Substitutions in a minibinder against a tail assembly chaperone

The target is a tail assembly chaperone, or possibly one domain of it. Its binding site is a largely helical surface with an adjoining loop, and the binder is a helical protein of 79 residues.

Target sequence: MQKTKIVKIQDLENVRYFKIRAMGVVEGLDMIDKIAGAAQDVMQGRKVSIKDFLPELIPLAAPMDAEGKKVTITDYTIEDALNEFENPIALLQLATEVLEFQQGFLEGYEVFRKLTKKAKDLSATLNSASETKSEA

Starting binder sequence: DDFEHQVFFYIFILAGGLIFAKQGRYSKKEIRGLISATKRFIKEVKKEKEKDKDKREIYEVYIEAFEELLEEFKEILKS

The two are predicted to dock like this:
């Protein structure tokens, strides 16, 4: 059984809850290929947008009811998310939360895990420590 | 707003680049490209940190992450 994480996303006046899952093996291999392409773009001075990864990231999240208790849709798509979210920044927050959850799953990313864990631990300590109830 | 999330995403991509660089997948020219990009990102985050006092501390953490990546790329270039 793979672990999941419940996150709370503030989308203007709407509080949205999502259950995030880890990528399966095939999804993880496809993501590694996409990351390799993005790294090549970056080394050439090209911009890479998190928006380009949304179609692969958003389906790893399942929307929940208003109380964060029950999953309401199990095959969530980027099209569903674009039709539902009112604030595009909130959608990017969800995508970031999905990415953060995947770092422990991608074993070849040990250096990434160390660096982003340090950044996340500091952020959680200083700014957002009280907003995540994942241990409850 | 989306700058904070976009910066985290660049850290994620560059960390992937570091893994590939340690595997020997990149030429020295390509590693210099990653160094140049990382330096540019540090400059951009420092500039944004001055504008956005509410996120100053998280941007300082992001800058530290980029500086660690930068040093790692430089070490690979020396070998």

Initially, the binder's first helix lies across the site, its second meets target Val42 and Met43, and its third reaches toward the target's C-terminal end. All structures and outcomes here are computational predictions, untested by experiment. Each mutant is made from, and compared with, the best design so far, called the working design. Substitutions are always in the binder, and their contact partners are in the target.

Mutant 1. Isoleucine 13 to methionine and phenylalanine 20 to tyrosine alter the first helix, where Ile13 rests on target Ile35, Ala38 and Ala39, and Phe20 on Ile32, Ile35 and Ala36. Predicted binding drops sharply. No reliable pose emerges; this nonpolar surface may accommodate a longer chain or an added hydroxyl poorly.

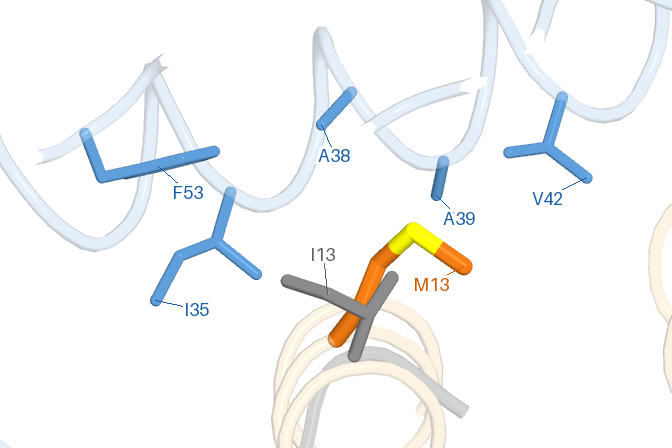
Isoleucine 13 to methionine near target Ile35, Ala38 and Ala39, with the old side chain gray, the new one orange and target residues blue. Here and below, any dashes link polar atoms that lie close in one sampled model; the description keeps to bonds found in a majority of the models.

Mutant 2. Alanine 15 to glycine changes a first-helix residue grazing target Phe112, and glutamate 57 to glutamine a third-helix residue against Leu126. The mutant is predicted to perform far worse than the working design. Its placement is uncertain; glycine may destabilize the main binding helix.

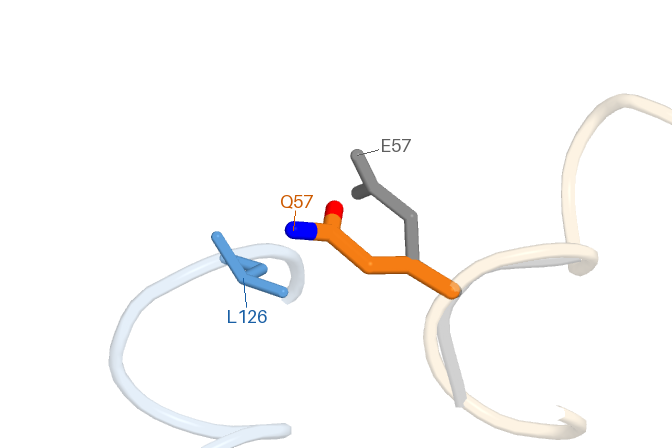
Glutamate 57 to glutamine near target Leu126, with the mutant superposed on the earlier pose.

Mutant 3. Phenylalanine 9 to leucine accompanies glutamate 57 to lysine. Phe9 nestles among target Val48, Ser49, Ile50, Phe53 and Leu99, while Glu57 touches Leu126. With these substitutions, binding is expected to be much poorer. The model finds no dependable arrangement, and either the smaller side chain or the charge reversal could be responsible.

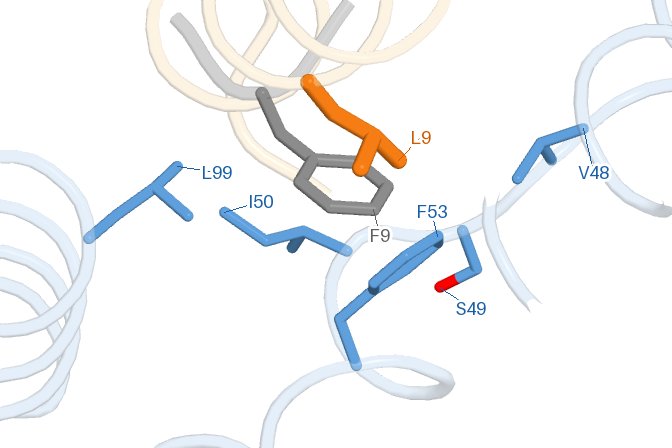
Phenylalanine 9 to leucine among target Val48, Ile50, Phe53 and Leu99.

Mutant 4. Leucine 18 to valine joins tyrosine 62 to tryptophan and alanine 65 to tryptophan. Leu18 has no persistent partner; on the third helix, Tyr62 brushes target Ala119 and Ala65 brushes Leu115. Computed binding falls steeply. The complex cannot be placed confidently, perhaps because the bulky rings crowd the helices.

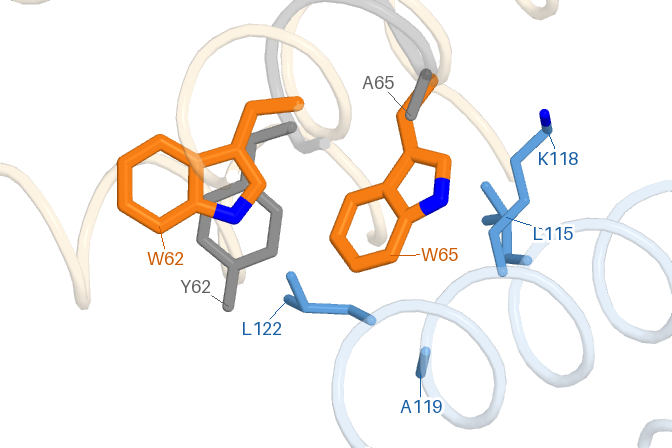
Tyrosine 62 and alanine 65 to tryptophan near target Leu115 and Ala119.

Mutant 5. The substitutions are histidine 5 to tyrosine, phenylalanine 8 to arginine and glutamate 50 to lysine. His5 lies on target Leu92, Gln93 and Thr96, Phe8 on Thr96 and Thr116, and second-helix Glu50 lacks a steady partner. In the model, this mutant outperforms the working design, and it is carried forward. Tyr5 contacts Gln93 and Thr96, while Arg8 forms a salt bridge with Glu100 and touches Thr116 and Lys120. Lys50 remains unengaged, and binder Gln6 loses its hydrogen bond to the Ile50 backbone. The new charge pair plausibly helps, though it is not tested alone.

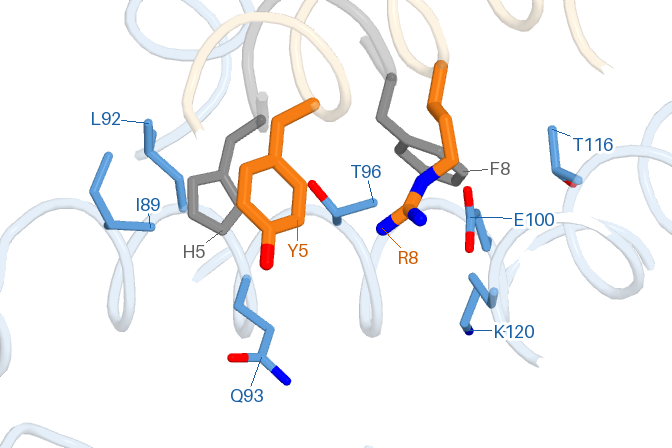
Histidine 5 to tyrosine and phenylalanine 8 to arginine near target Gln93, Thr96 and Glu100.

Mutant 6. Isoleucine 11 to leucine, glycine 16 to alanine and leucine 69 to valine come together. Ile11 and Leu69 touch target Phe112, and the Gly16 backbone hydrogen-bonds to Tyr109. Binding is predicted to be far poorer. Leu11 retains Phe112, Val69 disengages, and Ala16 meets Phe105 instead of Tyr109. Binder Phe12 and Ala15 also lose Tyr109, suggesting little room for a side chain at position 16.

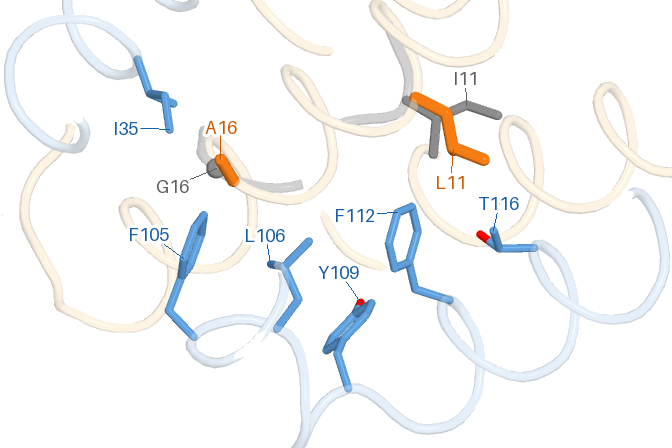
Isoleucine 11 to leucine and glycine 16 to alanine near target Phe105, Tyr109 and Phe112.

Mutant 7. Phenylalanine 12 to tyrosine joins alanine 15 to leucine and glycine 33 to tryptophan. Phe12 contacts target Ile35, Leu99, Leu106 and Tyr109, Ala15 contacts Tyr109 and Phe112, and Gly33 skims Met43. Modelled binding decreases greatly. Leu15 keeps its partners and Trp33 reaches Met43, but Tyr12 exchanges Ile35 and Tyr109 for Glu100 and Phe105. Binder Phe20 also loses Ile35, so the added bulk may disturb the central nonpolar fit.

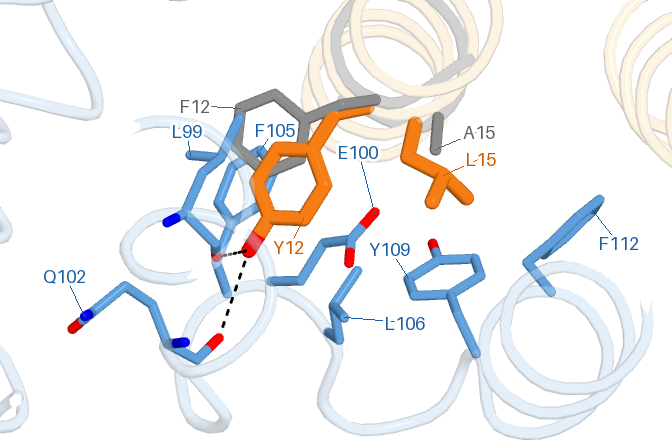
Phenylalanine 12 to tyrosine and alanine 15 to leucine near target Leu99, Leu106 and Tyr109.

Mutant 8. Glutamine 6 to glutamate changes a residue now without steady contacts, and isoleucine 19 to arginine one lying against target Gly108 and Tyr109. The mutant is predicted to perform better and becomes the working design. Glu6 hydrogen-bonds to Ser49 and the Ile50 backbone, Arg19 keeps Tyr109, and binder Asp2 gains a salt bridge with Lys51. A carboxylate is a good hydrogen-bond acceptor and probably secures the target loop.

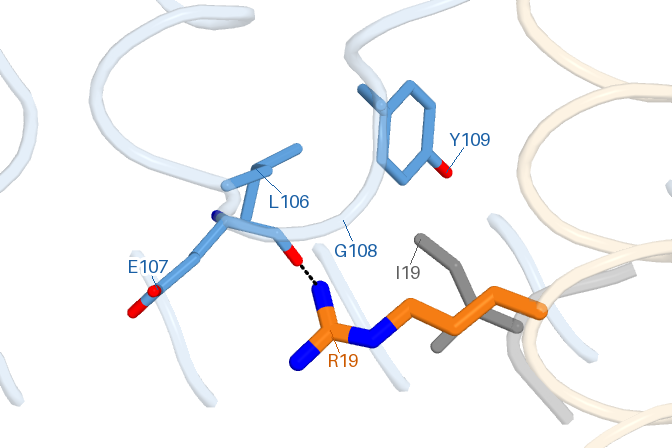
Isoleucine 19 to arginine near target Glu107, Gly108 and Tyr109.

Mutant 9. Tyrosine 10 to asparagine accompanies alanine 65 to glutamine. Tyr10 covers target Val42 and Val48 and hydrogen-bonds to the Val48 backbone; Ala65 grazes Leu115. Binding is expected to be comparable, and the working design stays. Asn10 only brushes the valines, while Gln65 settles against Leu115. Either Tyr10 is dispensable or the changes offset each other.

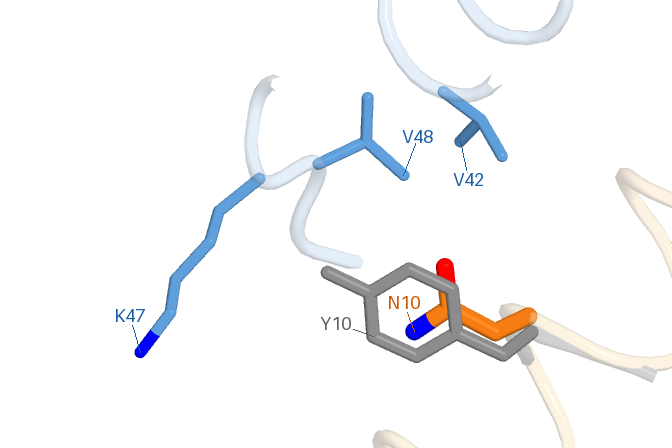
Tyrosine 10 to asparagine near target Val42 and Val48.

Mutant 10. The substitutions are isoleucine 11 to lysine, phenylalanine 20 to glutamate and alanine 37 to glycine. Ile11 touches target Phe112, Phe20 covers Ile32, Ile35 and Ala36, and Ala37 meets Val42. Predicted binding goes down markedly. Lys11 keeps Phe112 and adds a salt bridge with Glu100, but Glu20 disengages, Gly37 scarcely reaches Val42, and binder Glu6 and Tyr10 lose their bonds to the target backbone. An extra charge pair apparently cannot offset these losses.

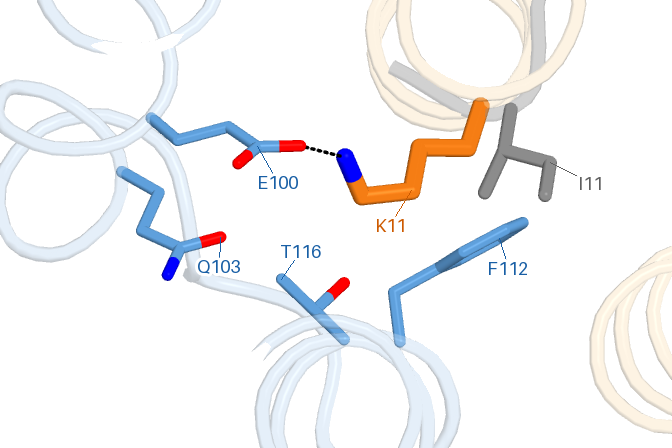
Isoleucine 11 to lysine near target Glu100 and Phe112.

Mutant 11. Valine 61 to glycine and tyrosine 62 to glutamine alter the third helix, where Val61 leans on target Lys118 and Tyr62 brushes Ala119. The mutant performs worse than the working design in the prediction. Both new residues make only glancing contact near Thr116, and the substitutions may weaken the helix or its packing within the binder.

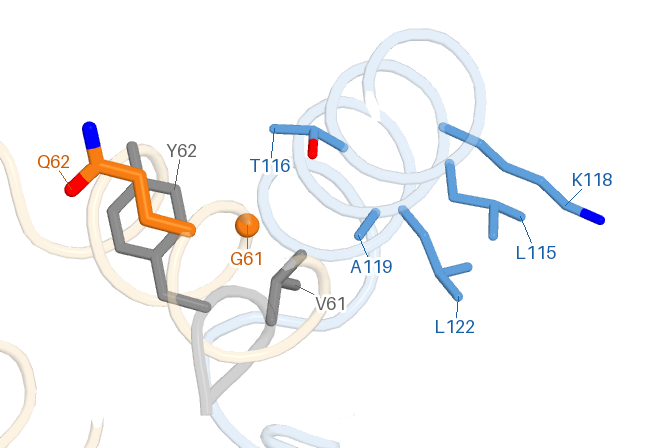
Valine 61 to glycine and tyrosine 62 to glutamine near target Thr116, Lys118 and Ala119.

Mutant 12. Glutamate 30 to tyrosine and leucine 34 to isoleucine replace second-helix residues that both touch target Met43. Binding is expected to be much poorer. No trustworthy pose results; a large ring or a branch close to the backbone may spoil the fit around the methionine.

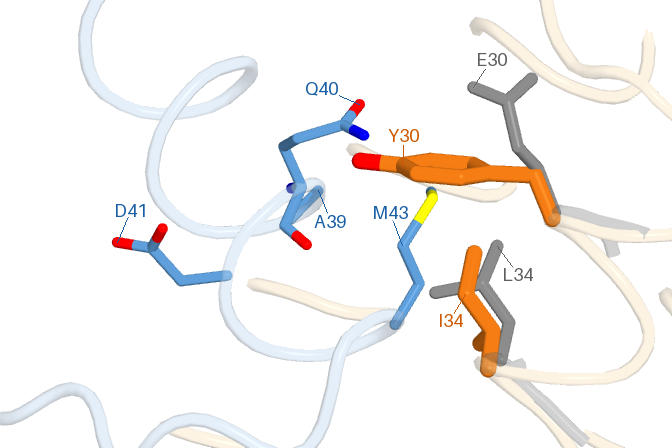
Glutamate 30 to tyrosine and leucine 34 to isoleucine near target Met43, superposed on the earlier pose.

Mutant 13. Glycine 16 to arginine is paired with glutamate 68 to serine. The Gly16 backbone bonds to target Tyr109, and Glu68 lies on Val111. Computed binding goes down. Arg16 contacts Ile35, which binder Phe20 loses, and Ser68 only grazes Val111. Binder Glu64 also loses its salt bridge with Lys118. As with alanine, a side chain at position 16 may displace neighboring contacts.

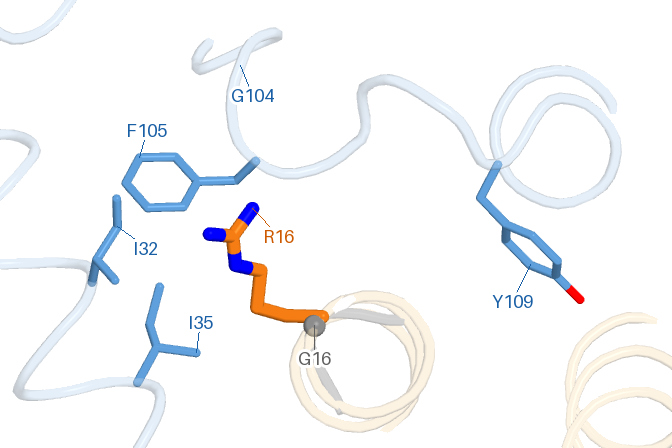
Glycine 16 to arginine near target Ile35 and Tyr109.

Mutant 14. Glutamate 6 to asparagine accompanies arginine 19 to asparagine. Glu6 hydrogen-bonds to target Ser49 and Ile50, while Arg19 lies on Tyr109. The mutant is predicted to underperform the working design. Asn6 merely brushes Ser49, and Asn19 brushes Glu107. The shorter, neutral side chains probably lack the necessary reach or charge.

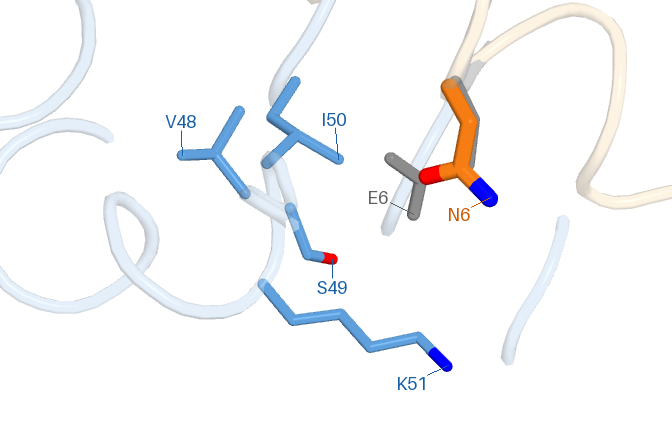
Glutamate 6 to asparagine near target Ser49 and Ile50.

Mutant 15. Phenylalanine 9 to leucine is now paired with glutamate 57 to aspartate. Phe9 contacts target Val48, Ser49, Ile50 and Phe53, and Glu57 touches Leu122. Modelled binding is poorer. Both replacements keep these partners, but the binder's Asp2 salt bridge and Gly16 hydrogen bond disappear. Leucine may fill the pocket less well, although both mutants carrying it also alter position 57.

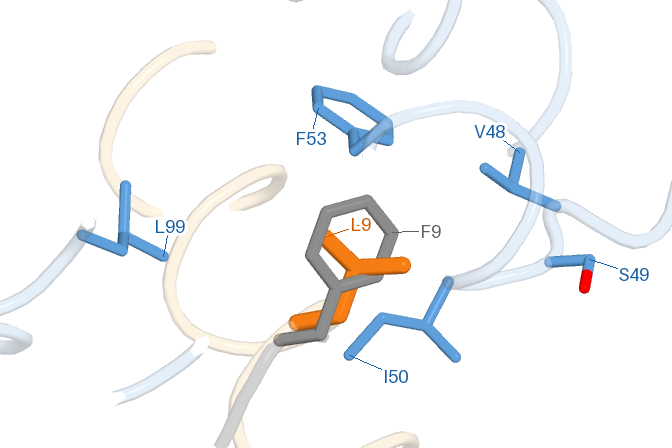
Phenylalanine 9 to leucine beside target Val48, Ser49, Ile50 and Phe53.

Mutant 16. Tyrosine 10 to histidine joins alanine 15 to arginine. Tyr10 touches target Val42 and Val48, bonding to the latter's backbone, and Ala15 touches Tyr109. Predicted binding goes up, and this becomes the working design. His10 retains only the Val48 packing, while Arg15 skims Gln103, Ser123 and Leu126. Binder Arg8 gains Thr96, but Phe12 and Gly16 lose Tyr109. These contacts do not readily explain the gain.

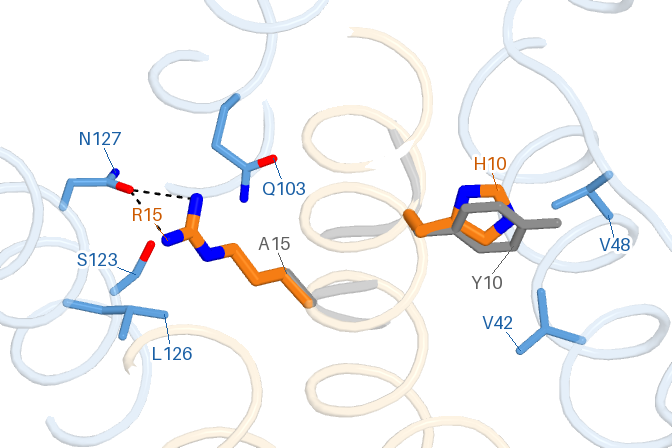
Tyrosine 10 to histidine and alanine 15 to arginine near target Val48, Gln103 and Leu126, with the earlier binder superposed on the mutant's pose.

Mutant 17. Tyrosine 5 to histidine accompanies tyrosine 26 to serine. Tyr5 spans target Ile89, Leu92, Gln93 and Thr96, and Tyr26, in a binder loop, covers Met43. The model places this mutant below the working design. His5 hydrogen-bonds to Thr96 but loses Ile89, Ser26 disengages, and binder Arg25 approaches the like-charged Arg113. Reduced aromatic packing and charge repulsion may both contribute.

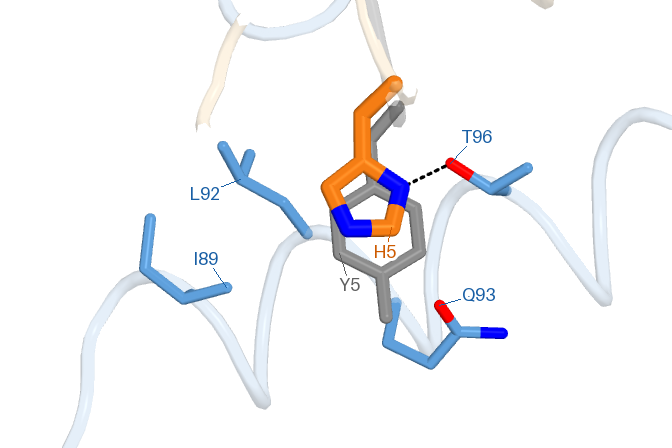
Tyrosine 5 to histidine near target Ile89, Leu92, Gln93 and Thr96.

Mutant 18. Leucine 18 to tryptophan, lysine 22 to phenylalanine and glutamate 57 to arginine replace residues without persistent target contacts. Binding is expected to be far poorer. The replacements find no steady partners either, but the pose shifts, and binder His10 loses Val48 while Phe20 loses Ile35, although Arg40 gains a bond to the Val42 backbone. The effect is presumably indirect.

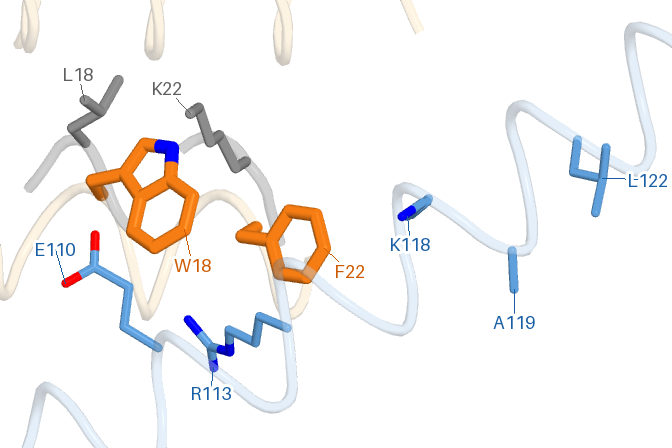
Leucine 18 to tryptophan and lysine 22 to phenylalanine, with target Glu110, Arg113 and Leu122.

Mutant 16 is the best design overall, carrying Tyr5, Glu6, Arg8, His10, Arg15, Arg19 and Lys50. It is predicted to bind far better than the starting design, with a confidently modelled interface.

Final binder sequence: DDFEYEVRFHIFILRGGLRFAKQGRYSKKEIRGLISATKRFIKEVKKEKKKDKDKREIYEVYIEAFEELLEEFKEILKS

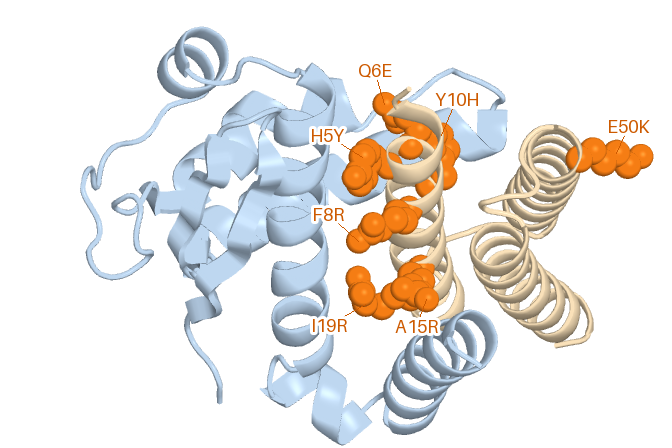
The final complex, with the target pale blue, the binder pale orange and side chains differing from the start as orange spheres.

Because substitutions come in groups, individual preferences remain inferences. The predictions favor a nonpolar core on the binder's first helix: Phe9 against target Val48, Ile50 and Phe53, Phe12 against Ile35, Leu99 and Leu106, and Ile13 and Phe20 along the helix bearing Ile35. Binder Tyr26, Glu30 and Leu34 surround target Met43, while Ala37 and Phe41 meet Val42.

At the edges, they favor a large aromatic at binder position 5, acidic residues at 2 and 6 for target Lys51 and Ser49, and arginines at 8 and 19 near Glu100 and Glu107. Position 10 tolerates smaller polar residues, and position 15 accepts arginine. The predictions argue against polar or reshaped core residues, side chains at position 16, new helical glycines, and added bulk even away from the interface. Every mutant replacing binder Glu57 also fares worse in the model, although that residue has no steady final contact.